# Nanobody variants against a charged helical site on a DUF1476 protein

The helical site considered here, on a DUF1476 family protein from Rhodospirillales, mixes nonpolar side chains with lysines, arginines and glutamates. A binder must cover the nonpolar surface while leaving the charged groups either solvated or paired with polar partners.

Target sequence: MTGNDNAFDDRKKSQEAKYKMDEERQFKLRARRNKLLGLWAAAQMGLSDAEAAEFAKEAVMIGLEAPNDEQFILRLCKRAGEIDESRLVEELSRAEEQAEKQIAAEFPTALDTDHEQVGG

Starting nanobody (VHH) sequence: EVQLVESGGGLVQPGGSLTLSCAASGFTFSSGLMAWYRQAPGKKRELVAGVLSSGRSFYMDSVKGRFTISRDNAKNSVYLQMNSLRAEDTAVYYCAAFEFLSGGTIEIYWGQGTLVTVSS

Modelled complex:
């Protein structure tokens, strides 16, 4: 196990693992962001905790179904009723920032990045 | 350990029917969002259908009216009934589970896939 000196083969495997982890991270990031936006929208709608949990799951599913973020917002807006679309767009940015922080805590070190801002 | 095991794939003629099954273990099935995805050669993996813990289902437009997703919480299973199959439905079909954990984490699990070929 230890002592494998095939540096070229090890570098190729590390790059493939890095790409696979990045795709999974981006998928989870988008799901988390959409959950957070759904929870925010549920709060604006005055939903109970149980109703908000279900609405947040619906928001995740709408995001998986939608071809892009513009369609995600449009479809979520239709489900949320009287929430202004411009407010949903604004809150999407905040949800994305929060999701990035939360996902970073779950995947703190797997991939090397020049711009990682981990305070510890 | 979470496991999702798909079955029911195979070769079928255009216009035919297949039922895909996914047996799940290792997580709280009754609270999860369950979905079927597919990936045709040279294409990105795409959502086919999903079903929320509430029983609400979602479908991509091209399969509406032809495919039906269902779940059986007692058997920890999700199903995809596929009718009126077309050559364009040829793909590897994947079962997916979204587990919403108490700390806000969303875990995403994937099956190994089952091949569906629609050909004369």
């Amino acid at each position: 196990m230890t002592g494998n000196d095939n540096a070229f083969d090890d570098r190729k495997k590390s790059q493939e693992a890095k790409y696979k982890m990045d795709e999974e991270r981006q998928f989870k990031l988008r799901a988390r962001r959409n959950k957070l936006l759904g929870l925010w929208a549920a709060a604006q709608m005055g939903l109970s905790d149980a109703e908000a949990a279900e609405f947040a799951k619906e928001a995740v599913m709408i995001g998986l179904e939608a071809p892009n973020d513009e369609q995600f917002i449009l479809r979520l807006c239709k489900r949320a009723g009287e929430i202004d679309e411009s407010r949903l767009v604004e809150e999407l940015s905040r949800a994305e920032e929060q999701a990035e922080k939360q996902i970073a805590a779950e995947f703190p070190t797997a991939l090397d990045t020049d711009h990682e801002q981990v305070g510890g | 350990e979470v496991q999702l095991v798909e079955s029911g794939g195979g070769l079928v003629q255009p216009g035919g029917s297949l039922t895909l099954s996914c047996a799940a273990s290792g997580f709280t099935f009754s609270s999860g969002l369950m979905a079927w995805y597919r990936q045709a050669p040279g294409k990105k993996r795409e959502l086919v259908a999903g079903v929320l813990s509430s029983g609400r289902s979602f479908y991509m437009d091209s399969v509406k009216g032809r495919f039906t997703i269902s779940r059986d919480n007692a058997k920890n299973s999700v199903y995809l009934q596929m009718n009126s199959l077309r050559a364009e439905d040829t793909a590897v079909y994947y079962c997916a589970a979204f587990e919403f954990l108490s700390g806000g984490t969303i875990e995403i699990y994937w099956g190994q896939g089952t091949l569906v070929t629609v050909s004369s």

Every statement about binding is a prediction drawn from a modelled interface, so neither structures nor outcomes are measured. Numbering is sequential along each chain, with no antibody scheme applied. Each trial mutates the incumbent, the best nanobody so far, and is compared with it.

## Trial 1: Phe58→Ser

Phe58, in CDR2, lies against target Met61 and Glu65. Once it becomes serine, the binder is predicted to grip the target more tightly than the starting design does.

Ser58 still touches Met61 and adds a hydrogen bond to Glu65. A small hydroxyl probably suits the neighbouring carboxylate better than a phenyl ring does. The mutation is carried forward.

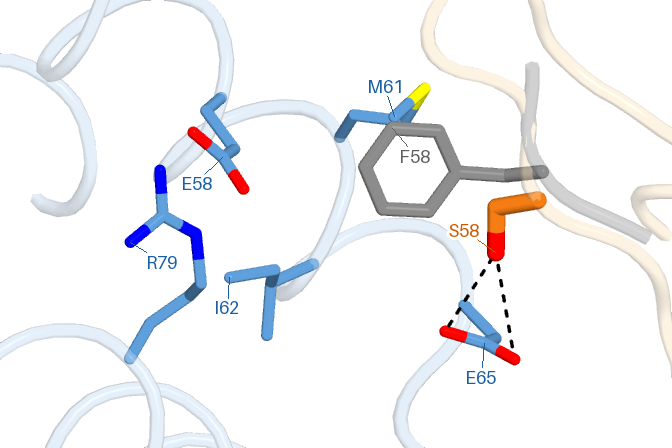
Phe58→Ser, with the old side chain gray, the new one orange, and target residues, including Met61 and Glu65, blue. Dashes in these pictures mark polar contacts in a single prediction; the description keeps to bonds found in a majority of the models.

## Trial 2: Ser53→Thr, Thr105→Gly and Glu107→Tyr

Ser53 in CDR2 grazes target Glu54, while in CDR3 Thr105 hydrogen-bonds to target Glu106 and Glu107 forms a salt bridge with target Lys28. For their joint replacement, the predicted consequence is that binding holds.

Thr53 has no lasting contact, Tyr107 rests on target Phe107, and the binder backbone at Gly105 and Leu101 bonds to target Lys35. Gains may offset losses, although the individual effects cannot be separated. The incumbent stays.

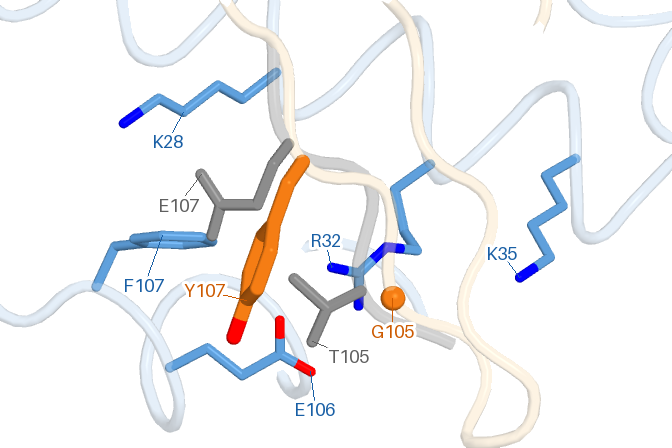
Thr105→Gly and Glu107→Tyr, with target Lys28, Lys35, Glu106 and Phe107.

## Trial 3: Glu107→Lys

This mutation reverses the charge of the CDR3 residue paired with target Lys28. The variant is compared with the incumbent, and its predicted binding is judged equivalent.

Lys107 finds no stable partner, and binder Ser31 loses its backbone bond to target Lys57. The salt bridge seems to contribute little, as is common where water competes for both charges. Glu107 is retained.

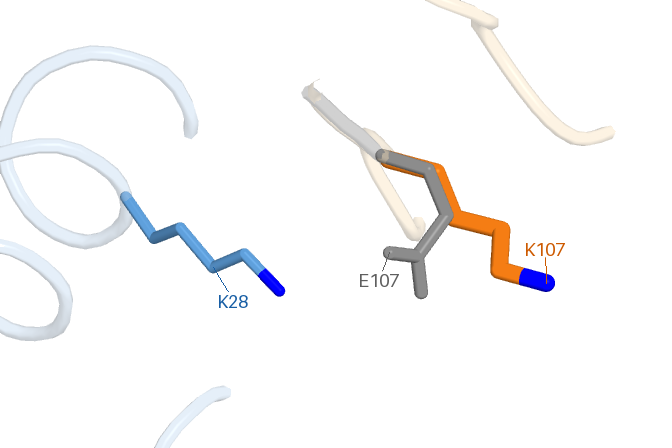
Glu107→Lys beside target Lys28.

## Trial 4: Ile106→Gln

Ile106, in CDR3, sits against target Ala31 and Lys35. With glutamine in its place, the binder is expected to hold the target far more loosely than the incumbent does.

Gln106 keeps the Ala31 contact but loses Lys35. A polar amide is probably a poor match for a surface formed by an alanine methyl and the hydrocarbon stem of a lysine. Ile106 stays.

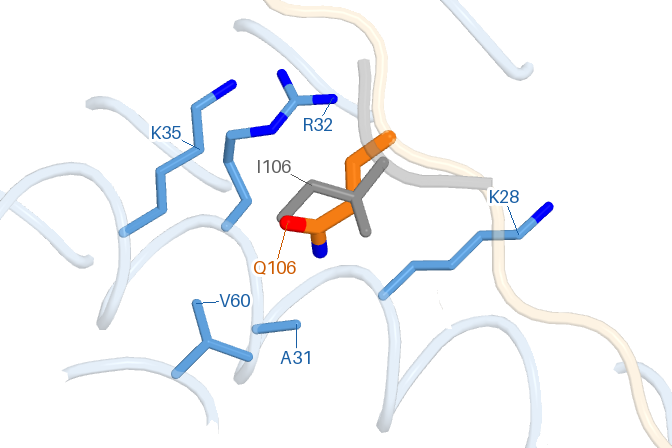
Ile106→Gln among target Ala31, Arg32 and Lys35.

## Trial 5: Leu52→Val, Ser58→Met and Ile106→Tyr

In CDR2, Leu52 covers target Lys57, Glu58 and Met61, and Ser58 engages target Met61 and Glu65; in CDR3, Ile106 meets target Ala31 and Lys35. When all three change, computed binding worsens greatly.

The binder cannot be placed reliably, so contacts offer no explanation and no single mutation can be blamed. None is kept.

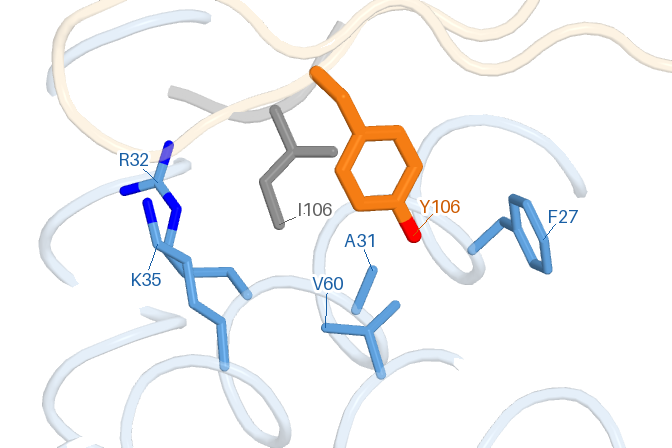
Ile106→Tyr, with target Phe27, Ala31 and Lys35.

## Trial 6: Leu33→Thr

Leu33, in CDR1, leans on target Met61. Set against the incumbent, the threonine variant is judged far worse in predicted binding.

Thr33 only skims Met61, and binder Ser58 also loses its packing there. The shorter, more polar side chain apparently cannot cover the methionine as leucine does. Leu33 is retained.

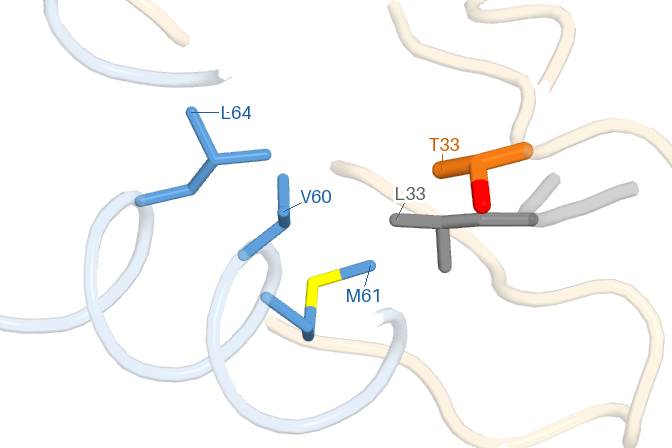
Leu33→Thr, with target Val60, Met61 and Leu64.

## Trial 7: Ser54→Asn

Ser54, in CDR2, makes only glancing contact with target Glu54. Once it becomes asparagine, the modelled grip is about as tight as the incumbent's.

Asn54 is just as marginal, which suggests that either polar residue faces mostly solvent. The incumbent is unchanged.

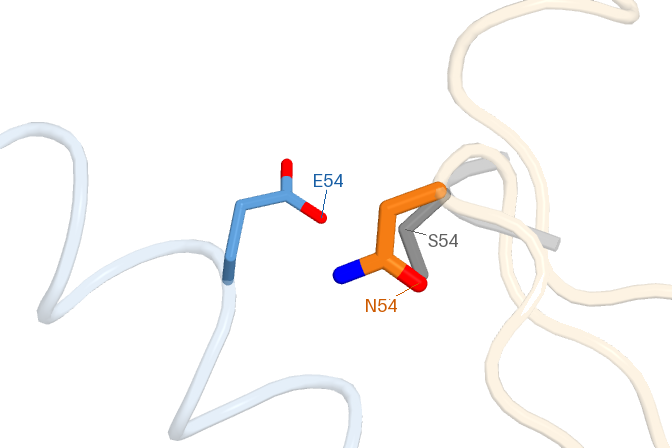
Ser54→Asn near target Glu54.

## Trial 8: Thr105→Ala

Thr105, in CDR3, hydrogen-bonds to target Glu106, and alanine lacks its hydroxyl. The predicted consequence of this mutation is that binding improves.

The binder backbone at Ala105, Leu101 and Gly103 now bonds to target Lys35. Binder Gly104 gives up its bond to that lysine, and binder Glu107 its salt bridge with target Lys28. The smaller residue may let the loop settle its carbonyls around the Lys35 ammonium group. Glycine produces part of this arrangement in trial 2 without a net gain, but there it has accompanying mutations. Ala105 is carried forward.

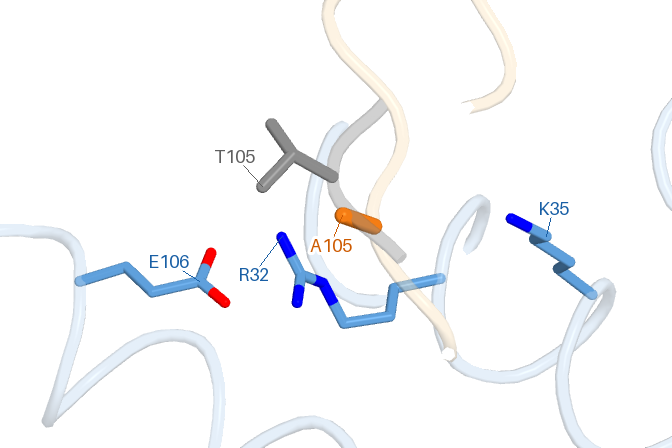
Thr105→Ala, with target Arg32, Lys35 and Glu106.

## Trial 9: Ser57→Thr

Ser57, in CDR2, scarcely reaches target Met61. The threonine variant is assessed against the incumbent, and its computed binding is equivalent.

Thr57 remains peripheral, so its added methyl probably buries little surface. Binder Ser53 gains a hydrogen bond to target Lys57 without evident benefit. The variant does not replace the incumbent.

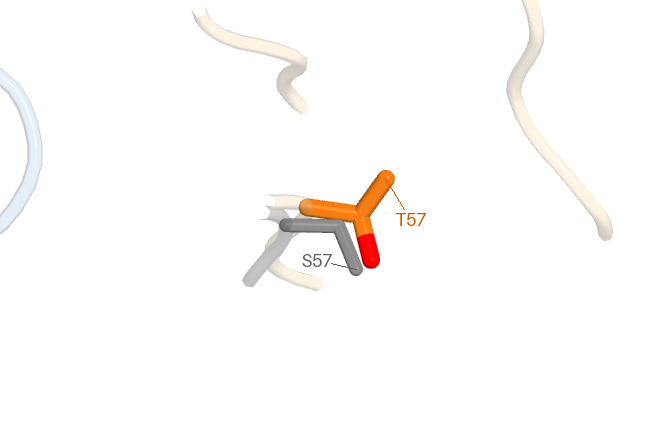
Ser57→Thr, with no target residue close enough to be drawn.

## Trial 10: Ser31→Gln

Ser31, in CDR1, bonds to target Lys57 through its backbone. With glutamine here, the binder is predicted to hold the target about as tightly as the incumbent does.

Gln31 preserves that interaction and adds a side-chain hydrogen bond to the same lysine. The cost of ordering and desolvating flexible side chains may cancel the gain. Ser31 stays.

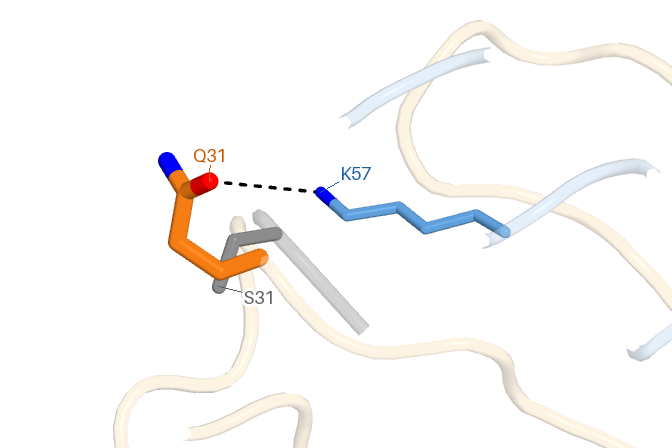
Ser31→Gln beside target Lys57.

## Trial 11: Phe100→Tyr

Phe100, in CDR3, lodges among target Lys35, Lys57 and Val60. When a hydroxyl is added to its ring, predicted binding worsens sharply.

Tyr100 touches the same residues, but target Lys35 loses both its backbone bond from binder Gly103 and its packing with binder Ile106. The hydroxyl plausibly crowds a close-fitting site and disturbs the loop around that lysine. Phe100 is retained.

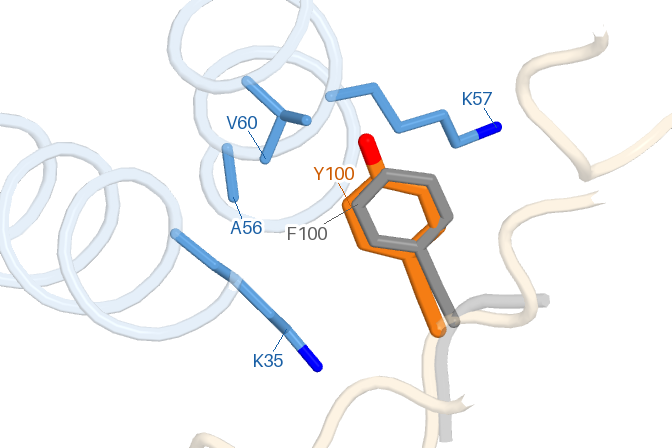
Phe100→Tyr among target Lys35, Ala56, Lys57 and Val60.

## Trial 12: Gly32→Ser, Ser57→Thr and Tyr59→Arg

Gly32 in CDR1 has no persistent target contact, while Ser57 and Tyr59 in CDR2 only brush target Met61 and Glu65, respectively. Compared with the incumbent, the triple variant is judged better in predicted binding.

Thr57 still only brushes Met61, and neither Ser32 nor Arg59 engages the target consistently. Elsewhere in the binder, Leu33 reaches target Leu64, Ser53 bonds to target Lys57, and Glu107 regains target Lys28. The benefit may therefore be indirect, arising from loop positioning. Ser57→Thr alone is neutral in trial 9, and no single mutation can be credited. All three are carried forward.

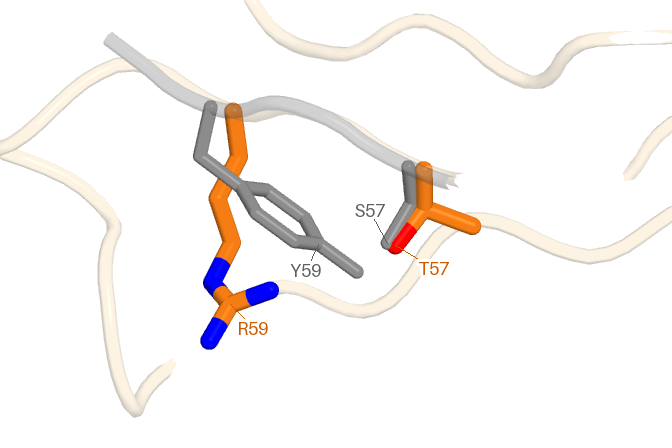
Ser57→Thr and Tyr59→Arg, with no target residue near enough to be shown.

## Trial 13: Phe100→Leu

The ring of Phe100 spans target Lys35, Lys57 and Val60. Once leucine replaces it, the binder is expected to grip far more loosely than the incumbent does.

Leu100 keeps the lysines and touches target Ala56 but loses Val60. Binder Leu33 also parts from target Leu64, and a new bond from binder Ser53 to target Glu54 does not compensate. Hydrophobicity without the ring's reach appears insufficient. The mutation is dropped.

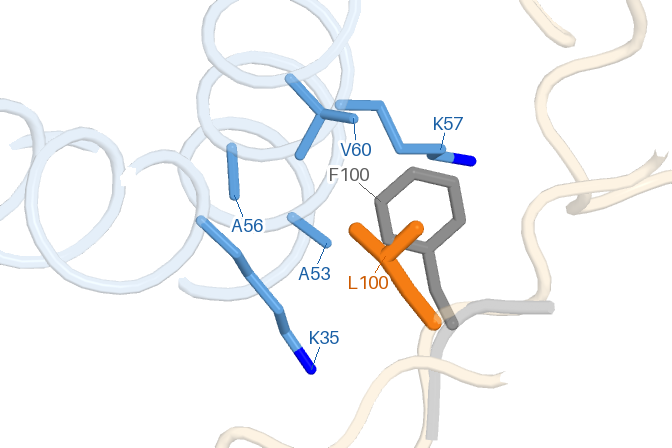
Phe100→Leu, with target Lys35, Ala56, Lys57 and Val60.

## Trial 14: Leu52→Gly, Phe100→Leu and Gly103→Leu

Leu52 in CDR2 lies across target Lys57, Glu58 and Met61. In CDR3, Phe100 contacts target Lys35, Lys57 and Val60, and the Gly103 backbone bonds to Lys35. The computed consequence of mutating all three is much poorer binding.

No trustworthy bound arrangement emerges, so new contacts cannot be assigned. Phe100→Leu is costly alone and could account for the loss, leaving the other mutations unresolved. The incumbent stands.

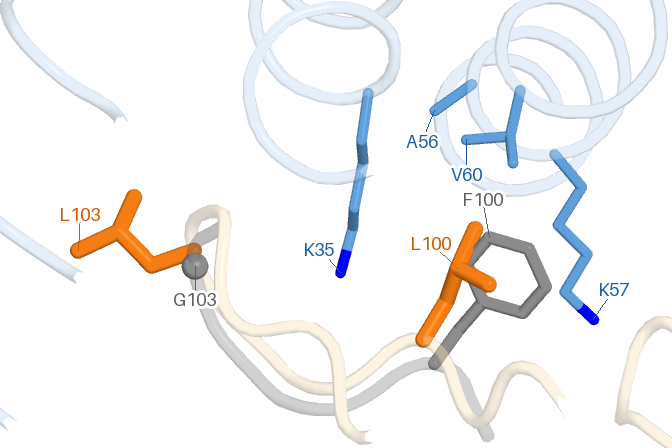
Phe100→Leu and Gly103→Leu, with target Lys35, Lys57 and Val60.

## Trial 15: Phe100→Ile

Here a β-branched side chain replaces the ring that meets target Lys35, Lys57 and Val60. The variant is weighed against the incumbent, and its predicted binding is far worse.

Ile100 loses Val60, and binder Leu101, Gly103 and Ala105 lose their backbone bonds to Lys35. New bonds from binder Gly104 to Lys35 and from binder Ser54 to target Glu54 do not make up the difference. Taken with tyrosine and leucine, this suggests a site fitted to a flat, unsubstituted ring. Phe100 stays.

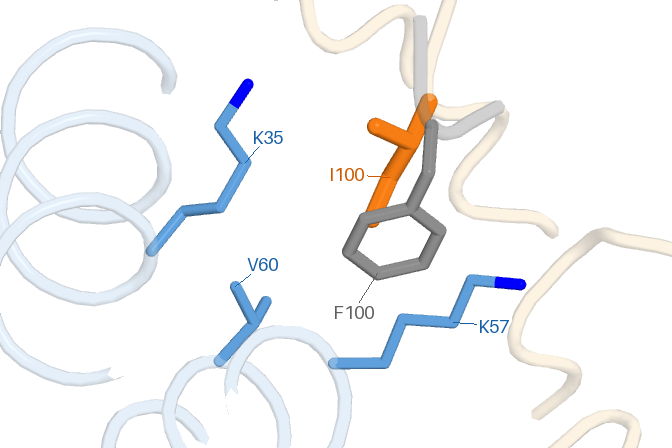
Phe100→Ile among target Lys35, Lys57 and Val60.

## Trial 16: Ile106→Phe

Ile106 occupies the surface formed by target Ala31 and Lys35. With phenylalanine at this CDR3 position, the modelled grip is far looser than the incumbent's.

Phe106 contacts target Ala31 and Arg32 but leaves Lys35. Binder Ser53 and Glu107 also lose their links to target Lys57 and Lys28, respectively. Glutamine and phenylalanine both forfeit the Lys35 contact, so shape probably matters as well as nonpolar character. Ile106 is retained.

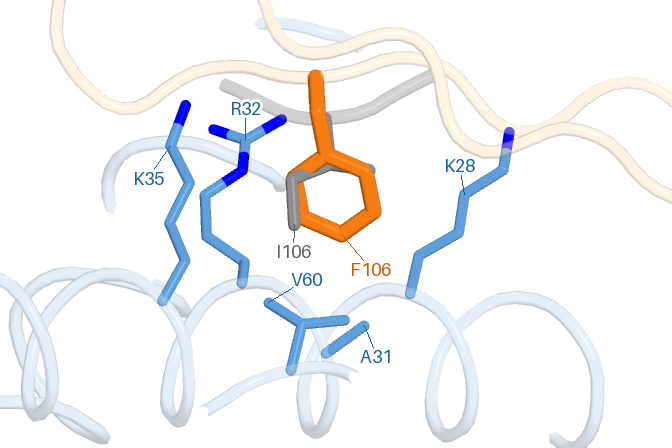
Ile106→Phe, with target Lys28, Ala31, Arg32 and Lys35.

## Trial 17: Ser58→Phe

Ser58 touches target Met61 and Glu65 and hydrogen-bonds to the latter. When the starting phenylalanine is restored, predicted binding worsens.

Phe58 lies against target Met61, Ile62 and Glu65 but cannot supply the hydrogen bond. In agreement with trial 1, a polar partner for Glu65 seems worth more than broader packing. Ser58 stays.

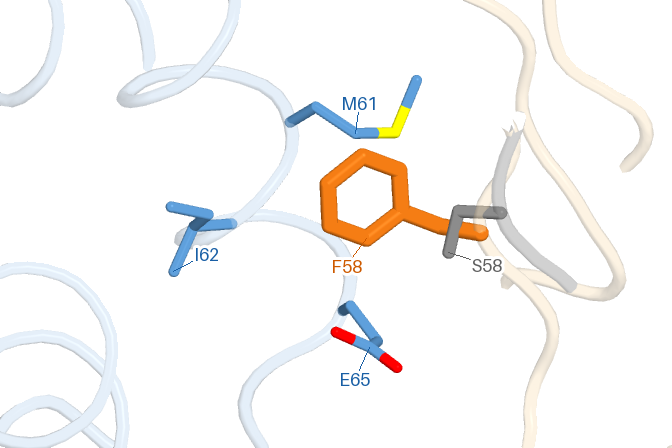
Ser58→Phe, with target Met61, Ile62 and Glu65.

## The resulting design

The best design of the series is the trial 12 variant, which carries Gly32→Ser, Ser57→Thr, Phe58→Ser, Tyr59→Arg and Thr105→Ala. Its predicted binding is far better than that of the starting design, and its interface is modelled with confidence.

Final sequence: EVQLVESGGGLVQPGGSLTLSCAASGFTFSSSLMAWYRQAPGKKRELVAGVLSSGRTSRMDSVKGRFTISRDNAKNSVYLQMNSLRAEDTAVYYCAAFEFLSGGAIEIYWGQGTLVTVSS

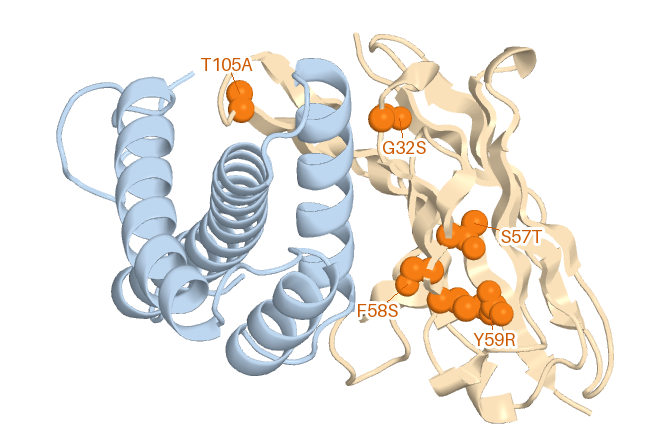
The whole final complex, with the target pale blue, the binder pale orange, and side chains that differ from the start as orange spheres.

## What this target wants from a binder

The predictions favor closely fitted nonpolar side chains at three binder positions: Phe100 against target Lys35, Lys57 and Val60, Ile106 against target Ala31 and Lys35, and Leu33 against target Met61 and Leu64. Binder Leu52 also contacts the site broadly but is never mutated alone. Binder Tyr37, Phe98, Ile108 and Trp110 surround target Phe27, although their contribution is untested.

Beside these contacts, the predictions favor small residues. Serine at binder position 58 offers a hydroxyl to target Glu65, and alanine at position 105 accompanies a CDR3 backbone that gathers around target Lys35. The substitutions tried at binder positions 31, 54, 57 and 107 make little difference alone, even when they add a hydrogen bond or remove a salt bridge.

On the same predicted evidence, the binder changes to avoid are a short polar residue at position 33, phenylalanine at 58, a hydroxylated ring or an aliphatic side chain at 100, and a polar or aromatic side chain at 106.